Shaping a minibinder against a bacterial RuvA-type domain

The target is a domain-containing protein of the RuvA type, a bacterial family known for binding Holliday junctions in DNA.

Target sequence: MIDELKGILEKKSLTHAIIFVGGVGYKLKMSINGLESLPSNGKDVHVLTHLHVREDILDLYGFFDPVERNTFSLLISISGIGPKLALTILSGIEPGQLKDKVINGMLLL

The site spans the target's helices and loops from about N70 to its C-terminal end, with H52 and R54 on a neighbouring strand. The binder has 68 residues, arranged largely as strands and loops.

Starting binder: QYYIETKIYRDENGNLVEKTETYDLDKSKGYYDDENPKLKGVFIDDDGILYALLREKDMYILISLPLQ

Computed backbone of the complex, before any changes:
């Protein structure tokens, strides 16, 4: 239904952004990294979206590239992983250093 | 498309237990409360597999997800 938005960044916060398109303000939920990557208010933005629809939920998630959006879609298909945790996972990806911490983080081993 | 779940915890005797299962992704699944489990770390290896380490109380959960 809604696959992407191209418009003007109206405002951003720590949890979401408002993109104004043709007289409509769309509320986008994004990762913290994504929100920090947005330009200043009033600038042009182009984002890919994921429309998340459940019985009592209608949320729009925003991404800058298709790989990130596809990864989000895979993550929320895992039992126990919802959209908020999936965004946190996407923001938390760290090379090499984390692999060592995961291995040694099983210090409970 | 599948993912692997490895649960790591200590049993009643203090012994470390590791339980691994493979699941198919279910695109129709409902979602849980996002406040648990907590994320402890994430990386992607050279083969394009995402590893996410989650913590729920005294249990670690490692999710292994091929991204293609």
């Amino acid at each position: 239904m809604i696959d992407e938005l191209k418009g003007i960044l109206e405002k951003k916060s720590l949890t979401h952004a408002i993109i104004f398109v043709g007289g409509v303000g769309y509320k986008l939920k994004m990762s913290i990294n994504g929100l920090e990557s947005l330009p200043s208010n009033g600038k042009d933005v182009h984002v890919l979206t994921h429309l998340h629809v459940r019985e009592d939920i209608l949320d729009l998630y925003g991404f800058f590239d298709p790989v990130e959006r596809n990864t989000f879609s895979l993550l929320i298909s895992i039992s126990g992983i919802g959209p908020k945790l999936a965004l946190t996972i996407l923001s938390g990806i760290e090379p090499g250093q984390l692999k060592d911490k995961v291995i040694n983080g099983m210090l409970l081993l | 498309q599948y993912y692997i779940e490895t649960k790591i915890y200590r049993d009643e005797n203090g012994n470390l237990v590791e339980k691994t299962e493979t699941y198919d992704l279910d695109k129709s699944k409902g979602y849980y409360d996002d406040e648990n489990p907590k994320l402890k770390g994430v990386f992607i290896d050279d083969d394009g597999i995402l590893y996410a380490l989650l913590r729920e109380k005294d249990m670690y959960i490692l999710i292994s997800l091929p991204l293609q």

All structures and binding effects described here are computed, and none has been measured. Each mutant is built on and compared with the incumbent, the best design so far.

What happens when the binder takes D34G and L62N? Predicted binding is greatly reduced. Loop residue D34 rests against target K84, while strand residue L62 grazes target V102 and M106. The mutant has no reliable placement, so a looser loop and a lost nonpolar side chain are both possible causes.

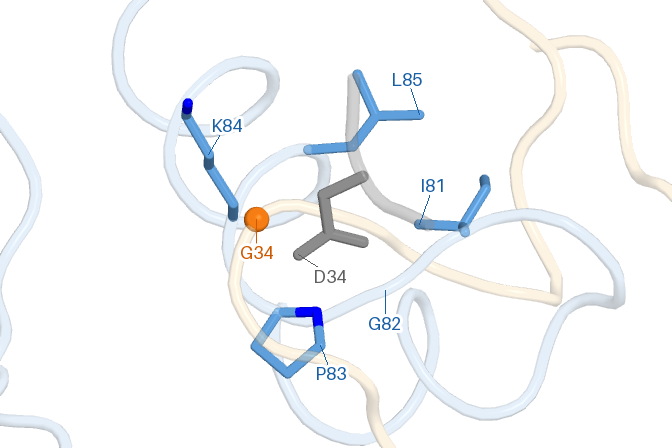
D34G overlaid on the earlier pose near target K84 and L85, with the old side chain gray, the new one orange and target residues blue. These views use one predicted model apiece and draw its polar contacts as dashes; the text counts only contacts that most of the models share.

How do R10L and L39V fare? The pair is predicted to weaken binding sharply. Binder R10 only brushes target L109, whereas L39 lies against target T88 and I89. A shorter valine may not reach that helix, but the mutant yields no dependable complex to check this against.

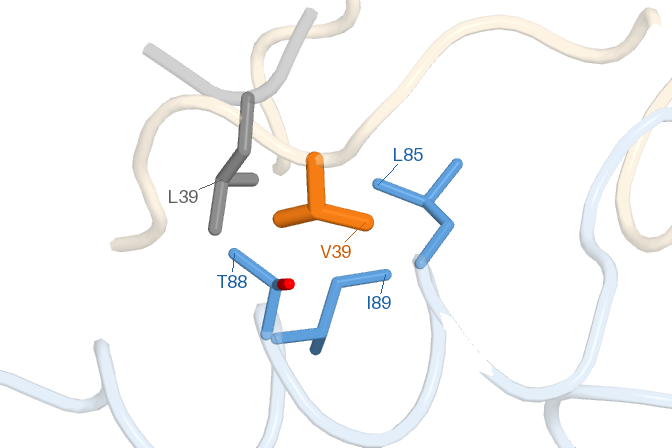
L39V overlaid on the earlier pose, beside target L85, T88 and I89.

What does Y32E do? Predicted binding is improved, and this mutant becomes the incumbent. In the binder's loop, tyrosine leans on target G80; glutamate instead hydrogen-bonds to target H52 and touches G82 and P83. This polar edge of the site appears to suit a hydrogen-bond acceptor better than a bulky ring.

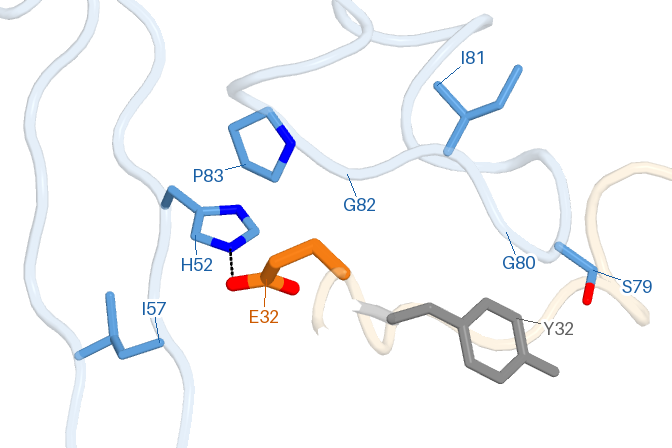
Y32E with target H52 and the stretch from S79 to P83.

What about R10I with G30T? They are predicted to be strongly deleterious. In the incumbent, R10 hydrogen-bonds to the backbone of target L109, and G30 sits at the edge of target R54. Isoleucine's side chain cannot make that bond, and threonine may restrict the loop, though no trustworthy pose emerges to distinguish these explanations.

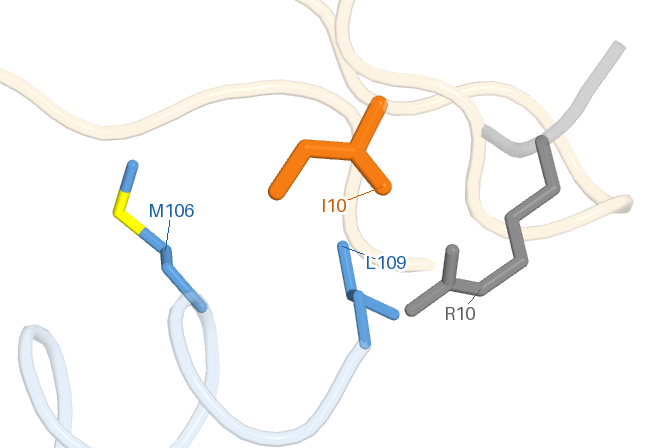
R10I overlaid on the earlier pose, near target M106 and L109.

How does the binder respond to L39F and V42A? Together they are predicted to strengthen binding, and both join Y32E in the incumbent. On the binder's third strand, F39 keeps leucine's contacts with target T88 and I89 and adds G92, whose lack of a side chain may leave room for a ring. A42 gives up target I89, keeps I93 and forms a backbone hydrogen bond with E94.

Nearby, the backbones of binder G30 and Y31 gain bonds to target R54 and I76, respectively, although a few packing contacts disappear. The larger and smaller side chains may complement each other, and neither can take the credit alone.

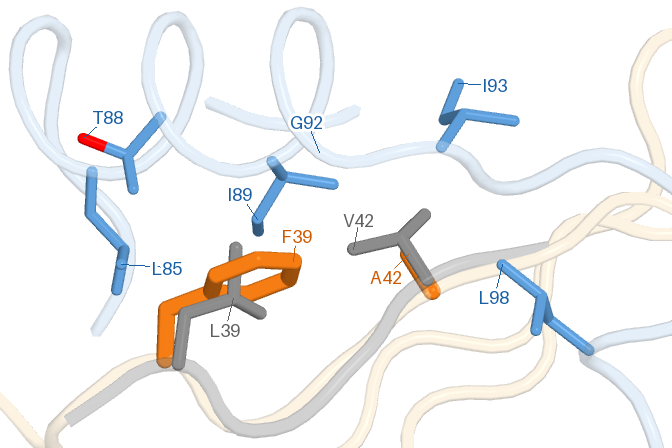
L39F and V42A with target T88, I89, G92 and I93.

What follows from A42V and F43P? Predicted binding is reduced severely, with no convincing pose. Binder A42 bonds to the backbone of target E94, and F43 covers target K99 and V102. Proline removes both the aromatic ring and a backbone NH, which could disrupt the strand; the restored valine may also crowd it.

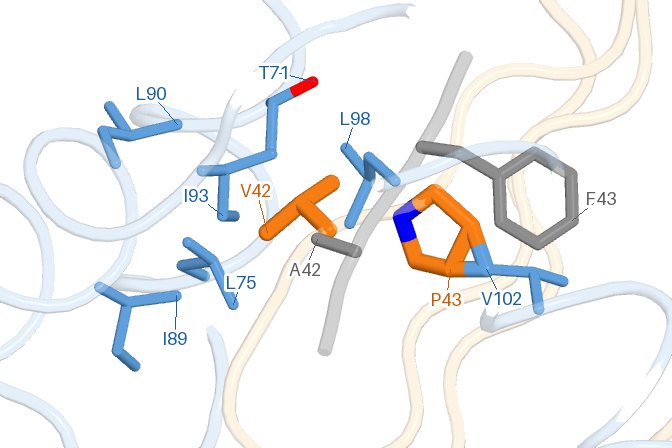
A42V and F43P with target I89, I93, L98 and V102.

Where do Y31I and D45I lead? To a large drop in predicted binding. Binder Y31 lies along target S77, I78 and S79 while its backbone bonds to I76; D45 has only a glancing contact with target K99. Losing the ring may unseat the loop, but the mutant's placement is uncertain and the lost charge could matter too.

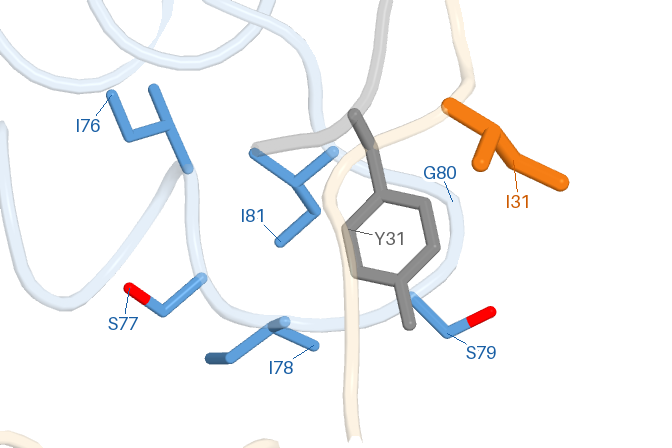
Y31I with target residues I76 to I81.

What is the effect of G41V and L62W? The combination is predicted to be highly deleterious. V41 reaches target L98, where glycine made no lasting contact, but W62 loses leucine's hold on target M106. The binder shifts, and Y31 loses its bond to target I76 and its contacts with S77 and I78. Added bulk may be displacing the interface.

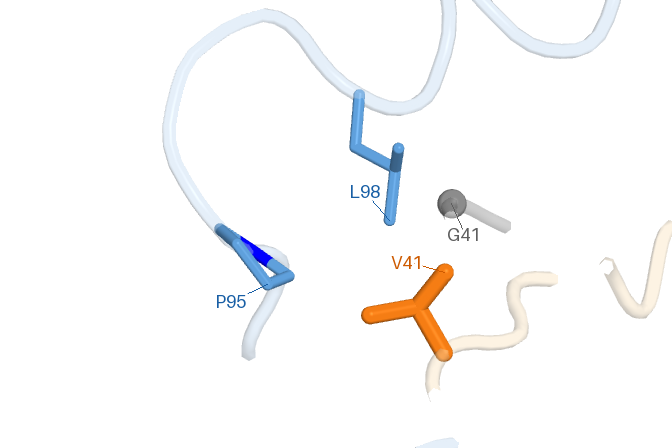
G41V near target P95 and L98, with the old binder overlaid on the new pose.

How do L53R and L67V compare with the incumbent? They are predicted to weaken binding substantially. Binder L53 nestles against target V102 and M106, and L67 touches target T71. A charge on that nonpolar patch is plausibly costly, though without a credible complex the shorter residue at 67 cannot be excused.

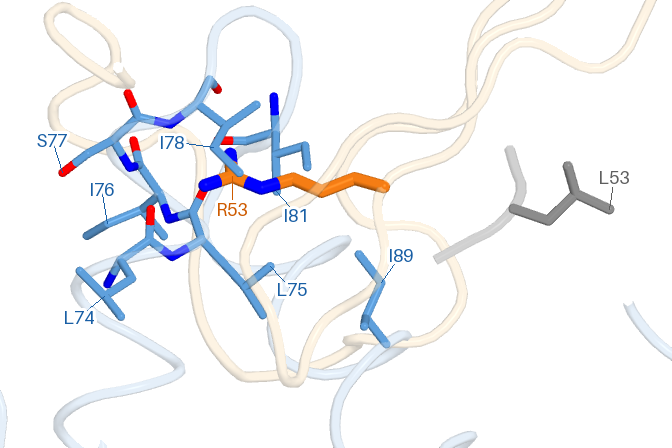
L53R overlaid on the earlier pose, with target L74 to I78, I81 and I89.

What does P37R do on its own? Predicted binding is essentially unchanged, so the incumbent stays. Proline skims target G80 and L85, whereas arginine hydrogen-bonds to the backbone of target S79. Binder D34 gains a backbone bond to target G80 and D33 loses contact with target P83, so the loop's rearrangements may cancel out.

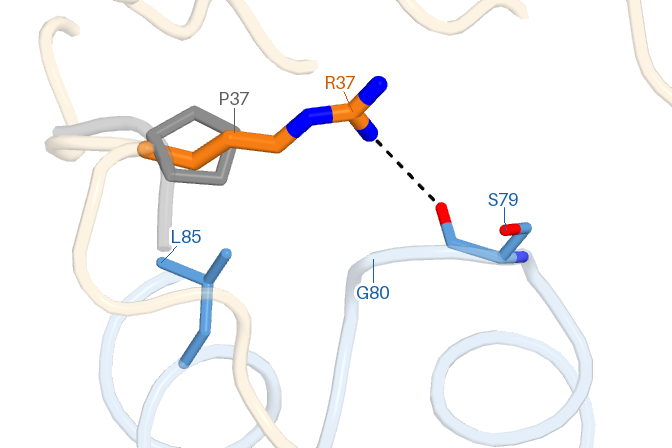
P37R with target S79, G80 and L85.

What comes of Y60G and L62F? Predicted binding is reduced by a wide margin. On the binder's fifth strand, G60 retains little of tyrosine's contact with target L109, while F62 adds target V102 to M106. Y31 again loses its grip on target I76 to I78, suggesting that a local gain does not repay disturbance across the interface.

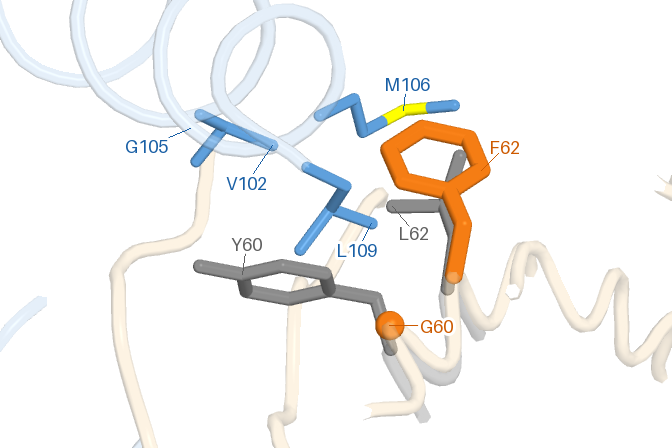
Y60G and L62F with target V102, G105, M106 and L109.

And Y3F with I8V? These swaps in the binder's first strand are predicted to be very deleterious. The positions trade partners: residue 3 moves from target I78 to M106, and residue 8 from M106 to I78. Y31 also loses its hold on target I76 to I78. The binder seems to sit differently, although the contacts do not explain why such small changes would cause this.

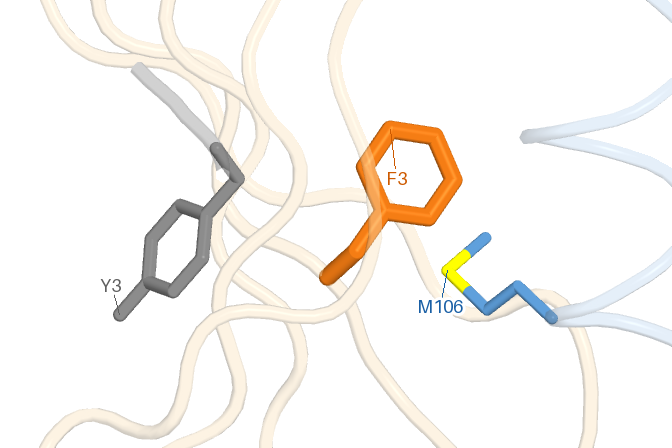
Y3F near target M106, with the old binder overlaid on the new pose.

What if P37R is paired with I44L? This is predicted to be beneficial, and both swaps enter the incumbent. R37 bonds to the backbone of target S79 and lies against G80. Where I44 touched target I93, L44 makes backbone hydrogen bonds with target E94 and G96. Binder I8 and R10 also engage target L107, and K40 reaches target M106.

Since P37R alone is neutral, the gain probably depends on I44L, by itself or with the arginine. Leucine branches farther from the backbone than isoleucine, which may let the strand settle against the target loop.

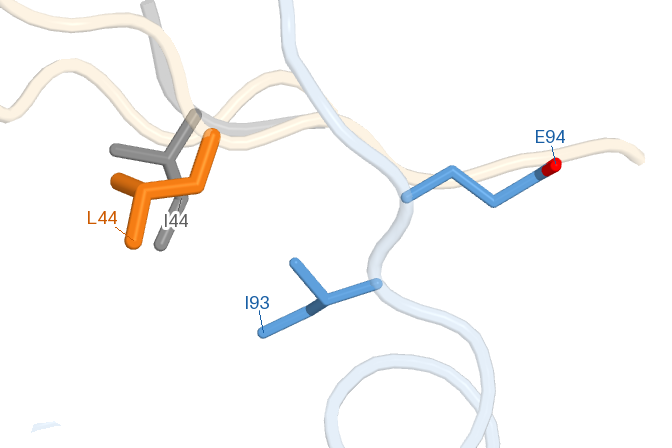
I44L with target I93 and E94.

How does I63V fare? It is predicted to be neutral and is not kept. Both side chains on the binder's fifth strand contact target I78, so the extra carbon of isoleucine appears dispensable.

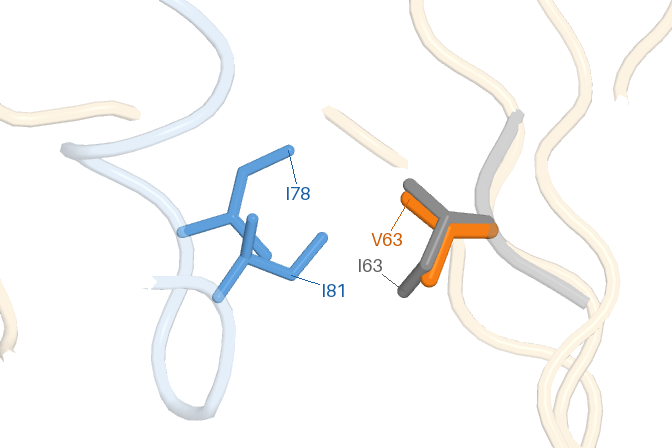
I63V with target I78 and I81.

What happens with A42L? Predicted binding is drastically reduced, and no reliable pose is found. Binder A42 fits against target I89 and I93 while bonding to the backbone of E94. This swap is isolated, and it suggests that leucine is too large for the space in this design.

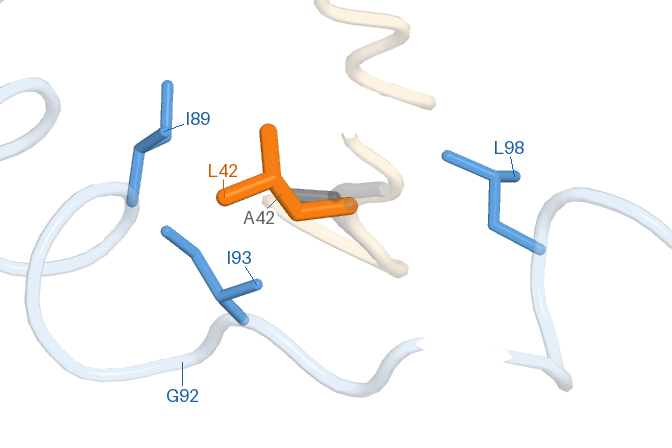
A42L with target I89, G92, I93 and L98.

What does F43H do? Predicted binding is about unchanged, and the incumbent keeps phenylalanine. F43 contacts target E94, L98, K99 and V102; histidine keeps L98 and turns to the target loop, hydrogen-bonding to the backbones of E94, P95 and G96. Binder contacts near target L107 also rearrange. Polar bonds seem to offset the lost packing.

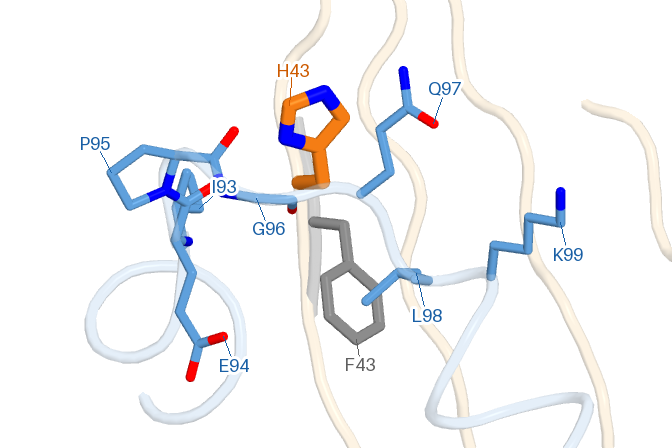
F43H with target residues I93 to K99.

The best design overall carries Y32E, P37R, L39F, V42A and I44L. Its predicted binding is greatly improved over the start, and its interface is modelled with confidence.

Final binder: QYYIETKIYRDENGNLVEKTETYDLDKSKGYEDDENRKFKGAFLDDDGILYALLREKDMYILISLPLQ

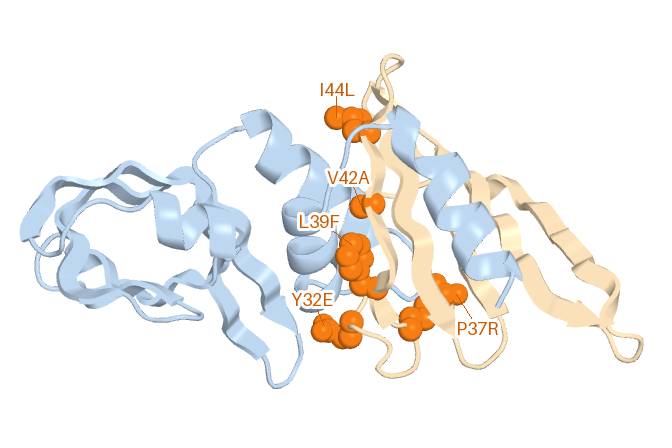
The final complex, with the target pale blue, the binder pale orange and side chains that differ from the start as orange spheres.

The predictions favor a nonpolar centre bordered by hydrogen bonds. On the binder's third strand, that means a ring at 39 over target T88, I89 and G92, paired with a small residue at 42, and leucine at 44, whose backbone meets target E94 and G96. Position 43 accepts phenylalanine or histidine, and 63 accepts isoleucine or valine against target I78. In the binder's loop, they favor glutamate at 32, which in the final model bonds to target H52 and forms a salt bridge with R54, and Y31 seated along target I76 to S79. Arginine at 37 is neutral alone but compatible with L44.

The clearest thing to avoid is leucine-sized bulk at 42. Evidence from paired swaps also argues, less firmly, against proline at 43, charge at 53, replacing R10 or L62, and changes that pull Y31 off the target.